Side-chain substitutions in a minibinder against HypA

A binder to this site on HypA, a bacterial nickel metallochaperone for hydrogenase maturation, faces a mixed chemical problem. The surface is mostly strands and loops, where nonpolar side chains lie among positive charges and polar backbone groups. Covering the nonpolar parts is favorable, but any polar group that loses its water needs a new partner.

The target sequence is: MLDGNAAAGVLREVFAADMTMAFTSCAGCGTTYQLGELRLFASAMGMILRCPSCDMAMLRVGNIPNGYWLDLRGVQVIKVARA

The starting design, a 73-residue minibinder, is: SKKLVRIIIKFLEFIWNMPGKPPKEVVIHLDPKKGSAVPELKYDDDPNAPSKEERKEIMKKLEKIAEKVLKED

This is the structural model for those sequences.
Amino acid sequence: MLDGNAAAGVLREVFAADMTMAFTSCAGCGTTYQLGELRLFASAMGMILRCPSCDMAMLRVGNIPNGYWLDLRGVQVIKVARA
Amino acid sequence: SKKLVRIIIKFLEFIWNMPGKPPKEVVIHLDPKKGSAVPELKYDDDPNAPSKEERKEIMKKLEKIAEKVLKED
């Protein structure tokens, strides 16, 4: 099972920044994780990042011919701290 | 969904490039059903942190960013 760090290239392309160090809160259980800590499920159709605690699909990235679509329904909060 | 992600990106670009002391933490509250993102800027207890009036102006600018993205094609 890969973690969210394996999705770093796609996330960098979508957000125009390295988001693997950003913190996210699961909408299912409220637990906070760095994006790099989420469990990655990948297929030809896209990627799903799942909560390590409750297995909720937090972030989904779908492949389309000219880019990506993104679903954040499993994320309540994004926290970014300045380094 | 595309607009929501772009709003988040533009919020972070503005917040990190605005003048003055940067916030300690940026918290973005998401409402995917409405396609909205609401930023919350957290500062250390520091006399150099933005005043109440400056924070109002920052929030107005962030609101305009979101409105501009929502009006784009």
């Amino acid at each position: 099972m890969l973690d969210g760090n394996a999705a770093a290239g796609v996330l960098r392309e979508v957000f125009a920044a390295d988001m693997t160090m950003a913190f996210t809160s699961c909408a299912g259980c409220g637990t906070t994780y760095q994006l790099g800590e989420l469990r990655l499920f990948a297929s030809a159709m896209g990627m799903i990042l799942r909560c390590p605690s409750c297995d909720m699909a937090m972030l989904r990235v779908g492949n389309i011919p000219n880019g990506y679509w993104l679903d954040l329904r499993g994320v309540q909060v994004i926290k970014v701290a300045r380094a | 969904s595309k607009k929501l992600v772009r709003i988040i990106i533009k919020f972070l670009e503005f917040i990190w490039n605005m003048p003055g002391k940067p916030p300690k933490e940026v918290v973005i509250h998401l409402d995917p059903k409405k396609g909205s993102a609401v930023p919350e800027l957290k500062y250390d207890d520091d006399p150099n942190a933005p005043s109440k009036e400056e924070r109002k102006e920052i929030m107005k600018k962030l609101e305009k960013i979101a409105e501009k993205v929502l009006k784009e094609d």

All structures and binding outcomes here are computed, with no affinity measurement to back them. Each mutant is ranked against the running best, which is initially the starting design.

What does V5L do in the binder's first helix? The starting design has no reliable placement on the target, so V5 has no assignable contacts. Result: The mutant is expected to be a weaker binder. Its placement is also uncertain, leaving no contacts to explain the cost of the extra carbon.

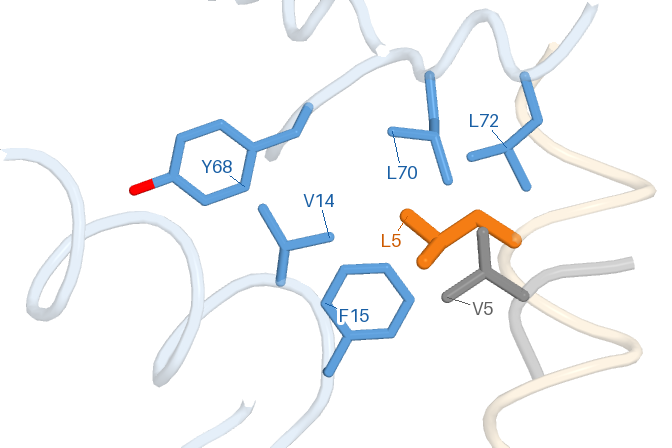
V5L is shown near target V14, F15, L70 and L72, with the old side chain gray, the new one orange and target residues blue. Dashes in these pictures mark polar contacts in a single prediction; some don't hold up in repeat predictions, and the text doesn't count them.

How does L30R fare in the binder's first strand, where the leucine's partners are likewise unknown? Result: It is predicted to impair binding, and the complex stays ill defined. A charge may be unwelcome in place of a nonpolar side chain here.

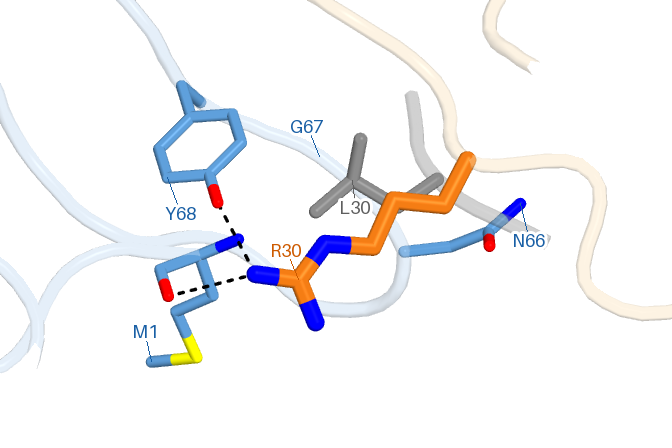
L30R is shown with the old binder laid onto the new pose, near target M1, N66, G67 and Y68.

What follows from W16Y, which trades an indole for a phenol in the binder's first helix? Result: The modelled interface deteriorates. Neither ring has dependable contacts, so the structure offers no reason.

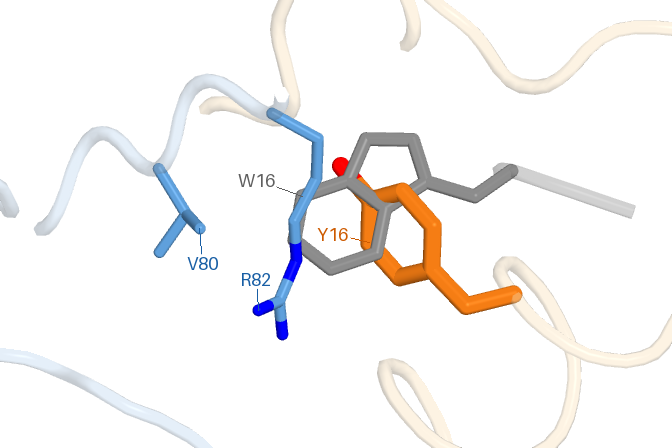
W16Y is shown beside target V80 and R82.

What if that helix substitution is paired with an aromatic ring in the strand, as W16Y/L30F? Result: Weaker binding is predicted, again without a settled pose. Since W16Y is unfavorable by itself, the loss cannot be pinned on L30F.

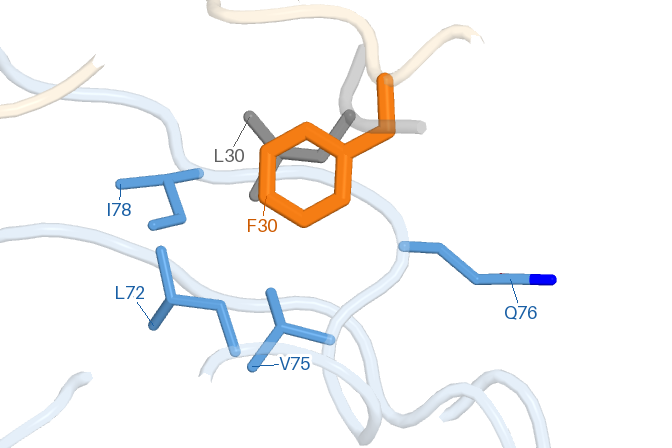
The L30F substitution is shown among target L72, V75, Q76 and I78.

How does the binder's first helix take I8M, which replaces a branched side chain with a flexible one? Result: This mutant is expected to bind more weakly. Methionine may cost more to hold in place, although there is no trustworthy complex to check that against.

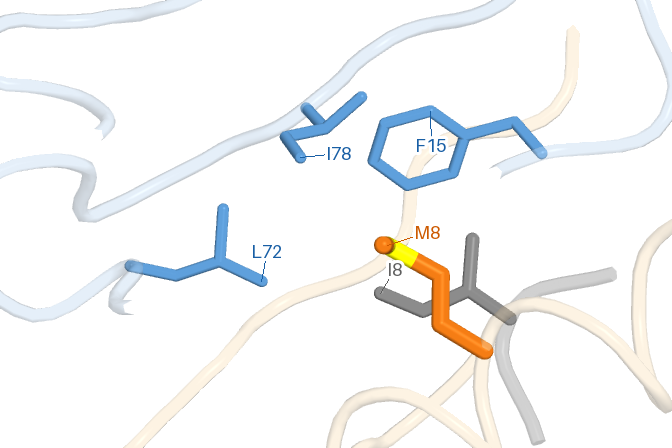
I8M is shown near target F15, L72 and I78.

What happens when L30V shortens the strand's leucine but keeps it nonpolar? Result: The substitution is predicted to impair binding, and the pose remains unresolved. Valine generally suits strands, so lost reach or altered shape is a likelier cause than backbone preference.

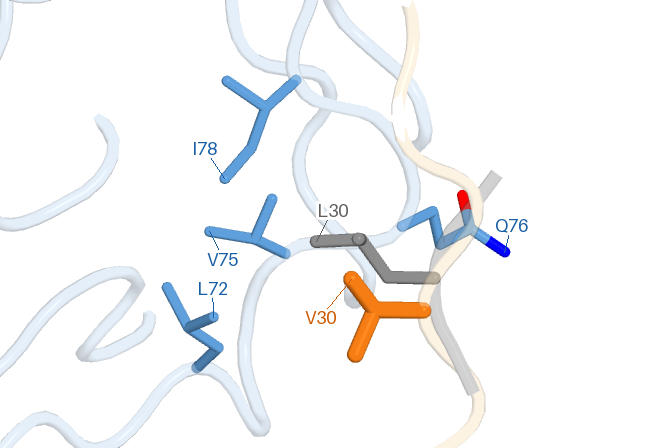
L30V is shown with target L72, V75, Q76 and I78.

What does V26R, which puts a long, charged side chain earlier in the same strand, do? Result: The modelled interface worsens. No contacts can be trusted for either residue, but losing a compact, strand-favoring valine may contribute.

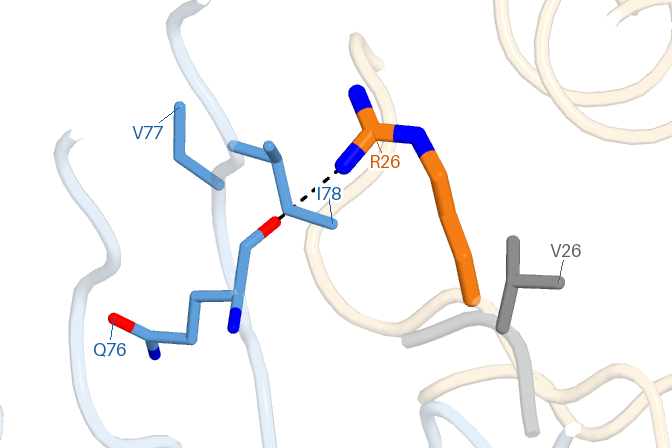
V26R is shown with the old binder superimposed on the new pose, near target Q76, V77 and I78.

How does W16F, with a plain phenyl ring in the helix, compare? Result: Predicted binding is essentially unchanged, the placement is still uncertain, and W16 is kept. Because phenylalanine is tolerated where tyrosine is not, the hydroxyl may be more of a problem than the smaller ring.

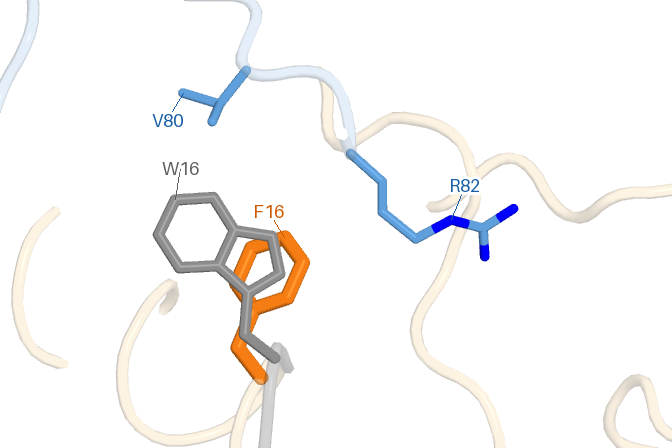
W16F is shown beside target V80 and R82.

What comes of I28T, which keeps the branching of this binder strand residue but makes it smaller and polar? Result: The mutant is expected to be a weaker binder. Lost nonpolar surface is a possible cause, though no reliable contacts support it.

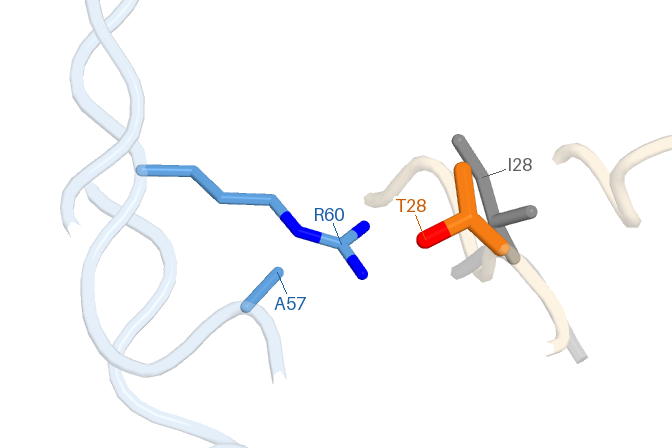
I28T is shown with the old binder laid onto the new pose, near target A57 and R60.

And I28V, which shortens the same residue without adding polarity? Result: It too is predicted to impair binding, with no firm pose, so the starting design remains the running best. Both replacements are smaller than isoleucine, which suggests that its bulk matters.

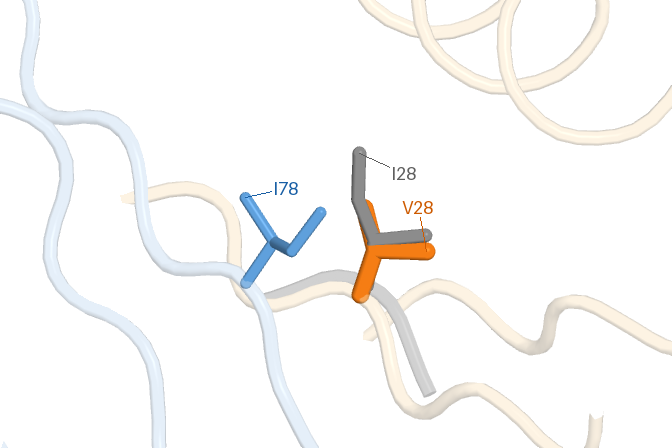
I28V is shown next to target I78.

What does P32H do in the loop after the binder's first strand, where the proline has no assignable partners? Result: The modelled interface improves greatly, and this mutant becomes the running best. The binder now takes a defined position, with H32 hydrogen bonding to the backbone of target L72 and V75 and resting against L72 and R73. Proline has no hydrogen bond donor and restricts its own backbone. Histidine probably helps by supplying partners for the target loop's backbone, and the freer binder loop may also fit more easily.

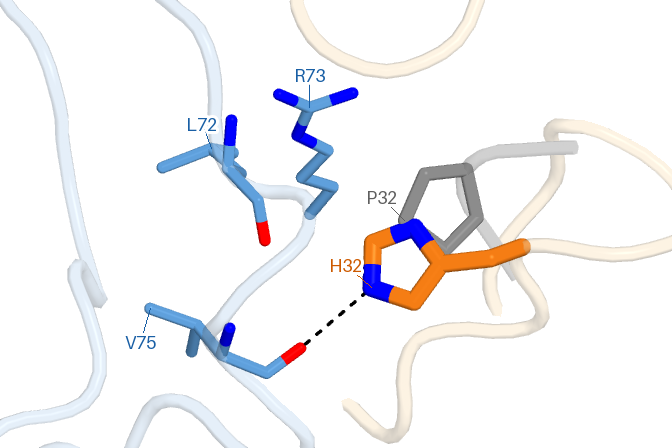
P32H is shown with target L72, R73 and V75.

With H32 in place, what is the effect of K2N/P22L? Neither K2, at the start of the binder's first helix, nor P22, in the loop before the strand, touches the target consistently. Result: The pair is predicted to improve binding, and both substitutions are carried forward. N2 makes no steady contact, while L22 lies against target R82 and hydrogen bonds to it through the binder's backbone. Binder P23 gains a backbone hydrogen bond to R82 too, and W16 now meets target A81, although binder K21 comes near the like charge of R82. The contacts suggest that the loop settles around R82, but neither substitution is tested alone, so neither can take the credit.

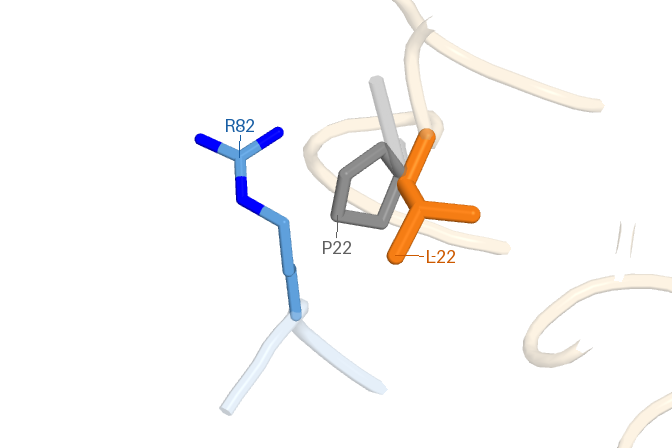
The P22L substitution is shown beside target R82.

How does L30R fare in this running best? Here L30 nestles against target L72, V75 and I78, and its backbone hydrogen bonds to that of Q76. Result: The mutant is expected to be a far weaker binder, and it loses its defined pose. Arginine probably forces a charge into a nonpolar patch, an interpretation consistent with its earlier showing in the starting design.

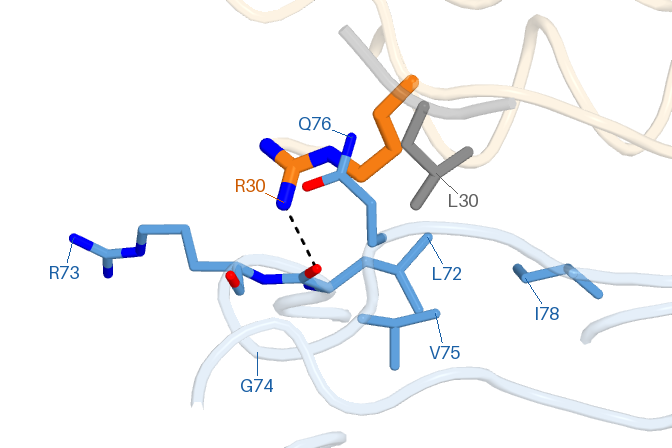
L30R is shown among target L72, R73, V75, Q76 and I78.

What about I8D, at a helix position where the isoleucine only grazes target F15, L72 and I78? Result: The modelled interface deteriorates sharply, and the binder can no longer be placed reliably. Such light contacts hardly explain so large a loss. Aspartate may be costly to strip of water beside these nonpolar residues, and it may also destabilize the helix. Together with I8M, this suggests that both shape and nonpolar character count.

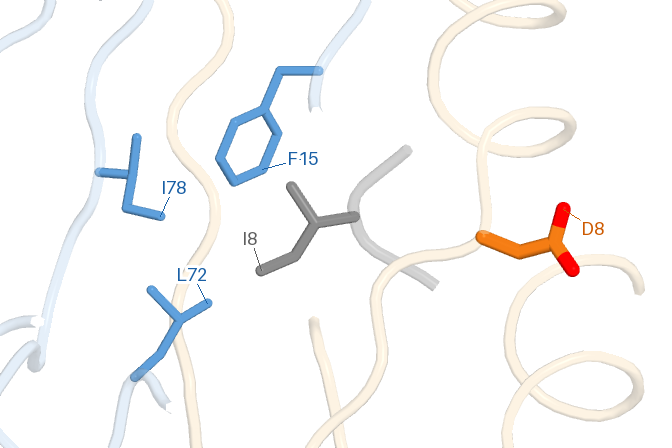
I8D is shown with the mutant laid onto the earlier design's pose, near target F15, L72 and I78.

What does I9N do at the next helix position, where the isoleucine leans on target F15? Result: This mutant is expected to be a stronger binder and becomes the running best. N9 keeps the contact with F15, adds one with A16, and hydrogen bonds to the backbone of target V14 and A16. Elsewhere, binder L4 takes over from V5 in touching target L72, and binder K21 is no longer close to target R82. The amide probably helps by satisfying backbone groups that isoleucine cannot bond to.

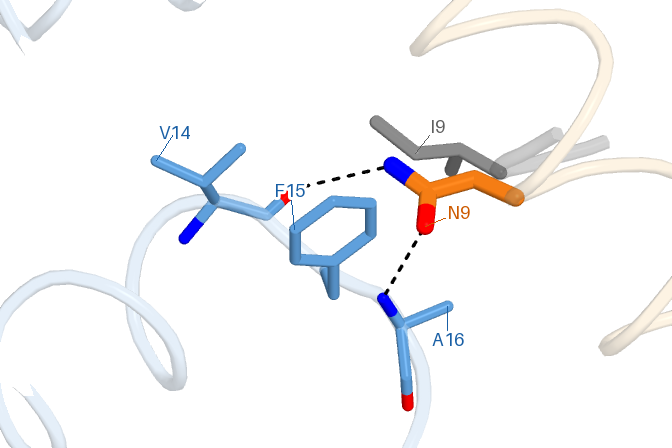
I9N is shown with target V14, F15 and A16.

How does N2K/H32E compare? In the running best, binder N2 now touches target W69, while H32 bonds to the backbone of target L72 and V75 and contacts L72 and R73. Result: The pair is predicted to impair binding severely and is not kept. K2 has no steady partner. E32 still touches R73, but it lacks the histidine's hydrogen bonds and sits near the negative charge of target D71. Binder N9 also loses its hydrogen bond and packing with target A16, and L30 its packing against Q76. Glutamate's charge and its lack of a side-chain donor offer a plausible explanation, though the two substitutions are not separated.

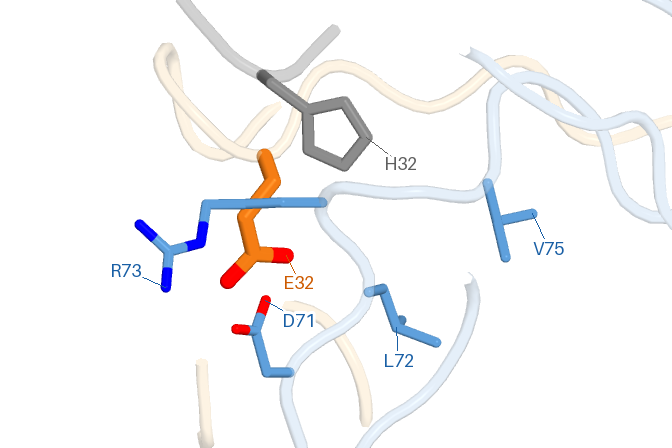
The H32E substitution is shown with target D71, L72, R73 and V75.

The best design overall carries K2N/I9N/P22L/H32 in place of the starting residues, the last from P32H, and is expected to bind far more strongly than the start. Its sequence is: SNKLVRIINKFLEFIWNMPGKLPKEVVIHLDHKKGSAVPELKYDDDPNAPSKEERKEIMKKLEKIAEKVLKED

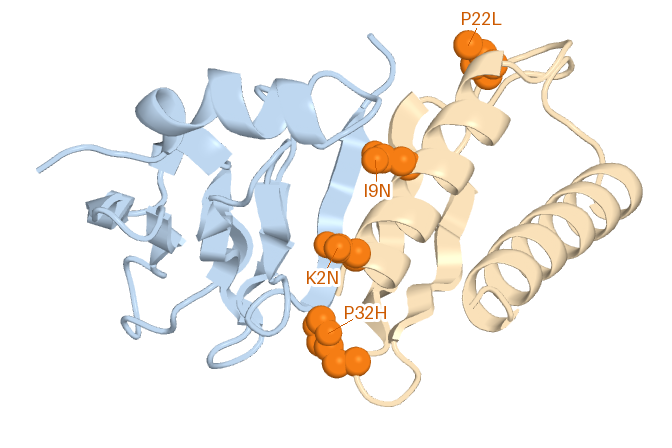
The whole final complex is shown with the target pale blue, the binder pale orange and the side chains that differ from the start as orange spheres.

The predictions favor a binder that pairs a strand with the target's backbone. In the confidently modelled final complex, binder K24, V26, I28 and L30 make backbone hydrogen bonds with target R82, V80, I78 and Q76, respectively, while E25 and V27 lie against target K79. Nonpolar side chains are preferred at the strand positions tested: valine at 26, isoleucine at 28 and leucine at 30, the last covering target L72, V75 and I78. The binder's first helix adds more nonpolar contact, with L4 on target L72, V5 on F15 and L70, I8 on F15, L12 on V80, and W16 on V80, A81 and R82. Phenylalanine is tolerated at 16, at least in the starting design.

Polar side chains are favored where they can reach target backbone, above all histidine at binder position 32 and also asparagine at 9. At the other end of the strand, target R82 is held by the backbone of binder L22 and P23 and by a salt bridge from D44. The predictions argue against arginine at binder positions 26 and 30, aspartate or methionine at 8, smaller residues at 28 and 30, leucine at 5 and tyrosine at 16. Glutamate at 32, beside target D71, is probably also best avoided.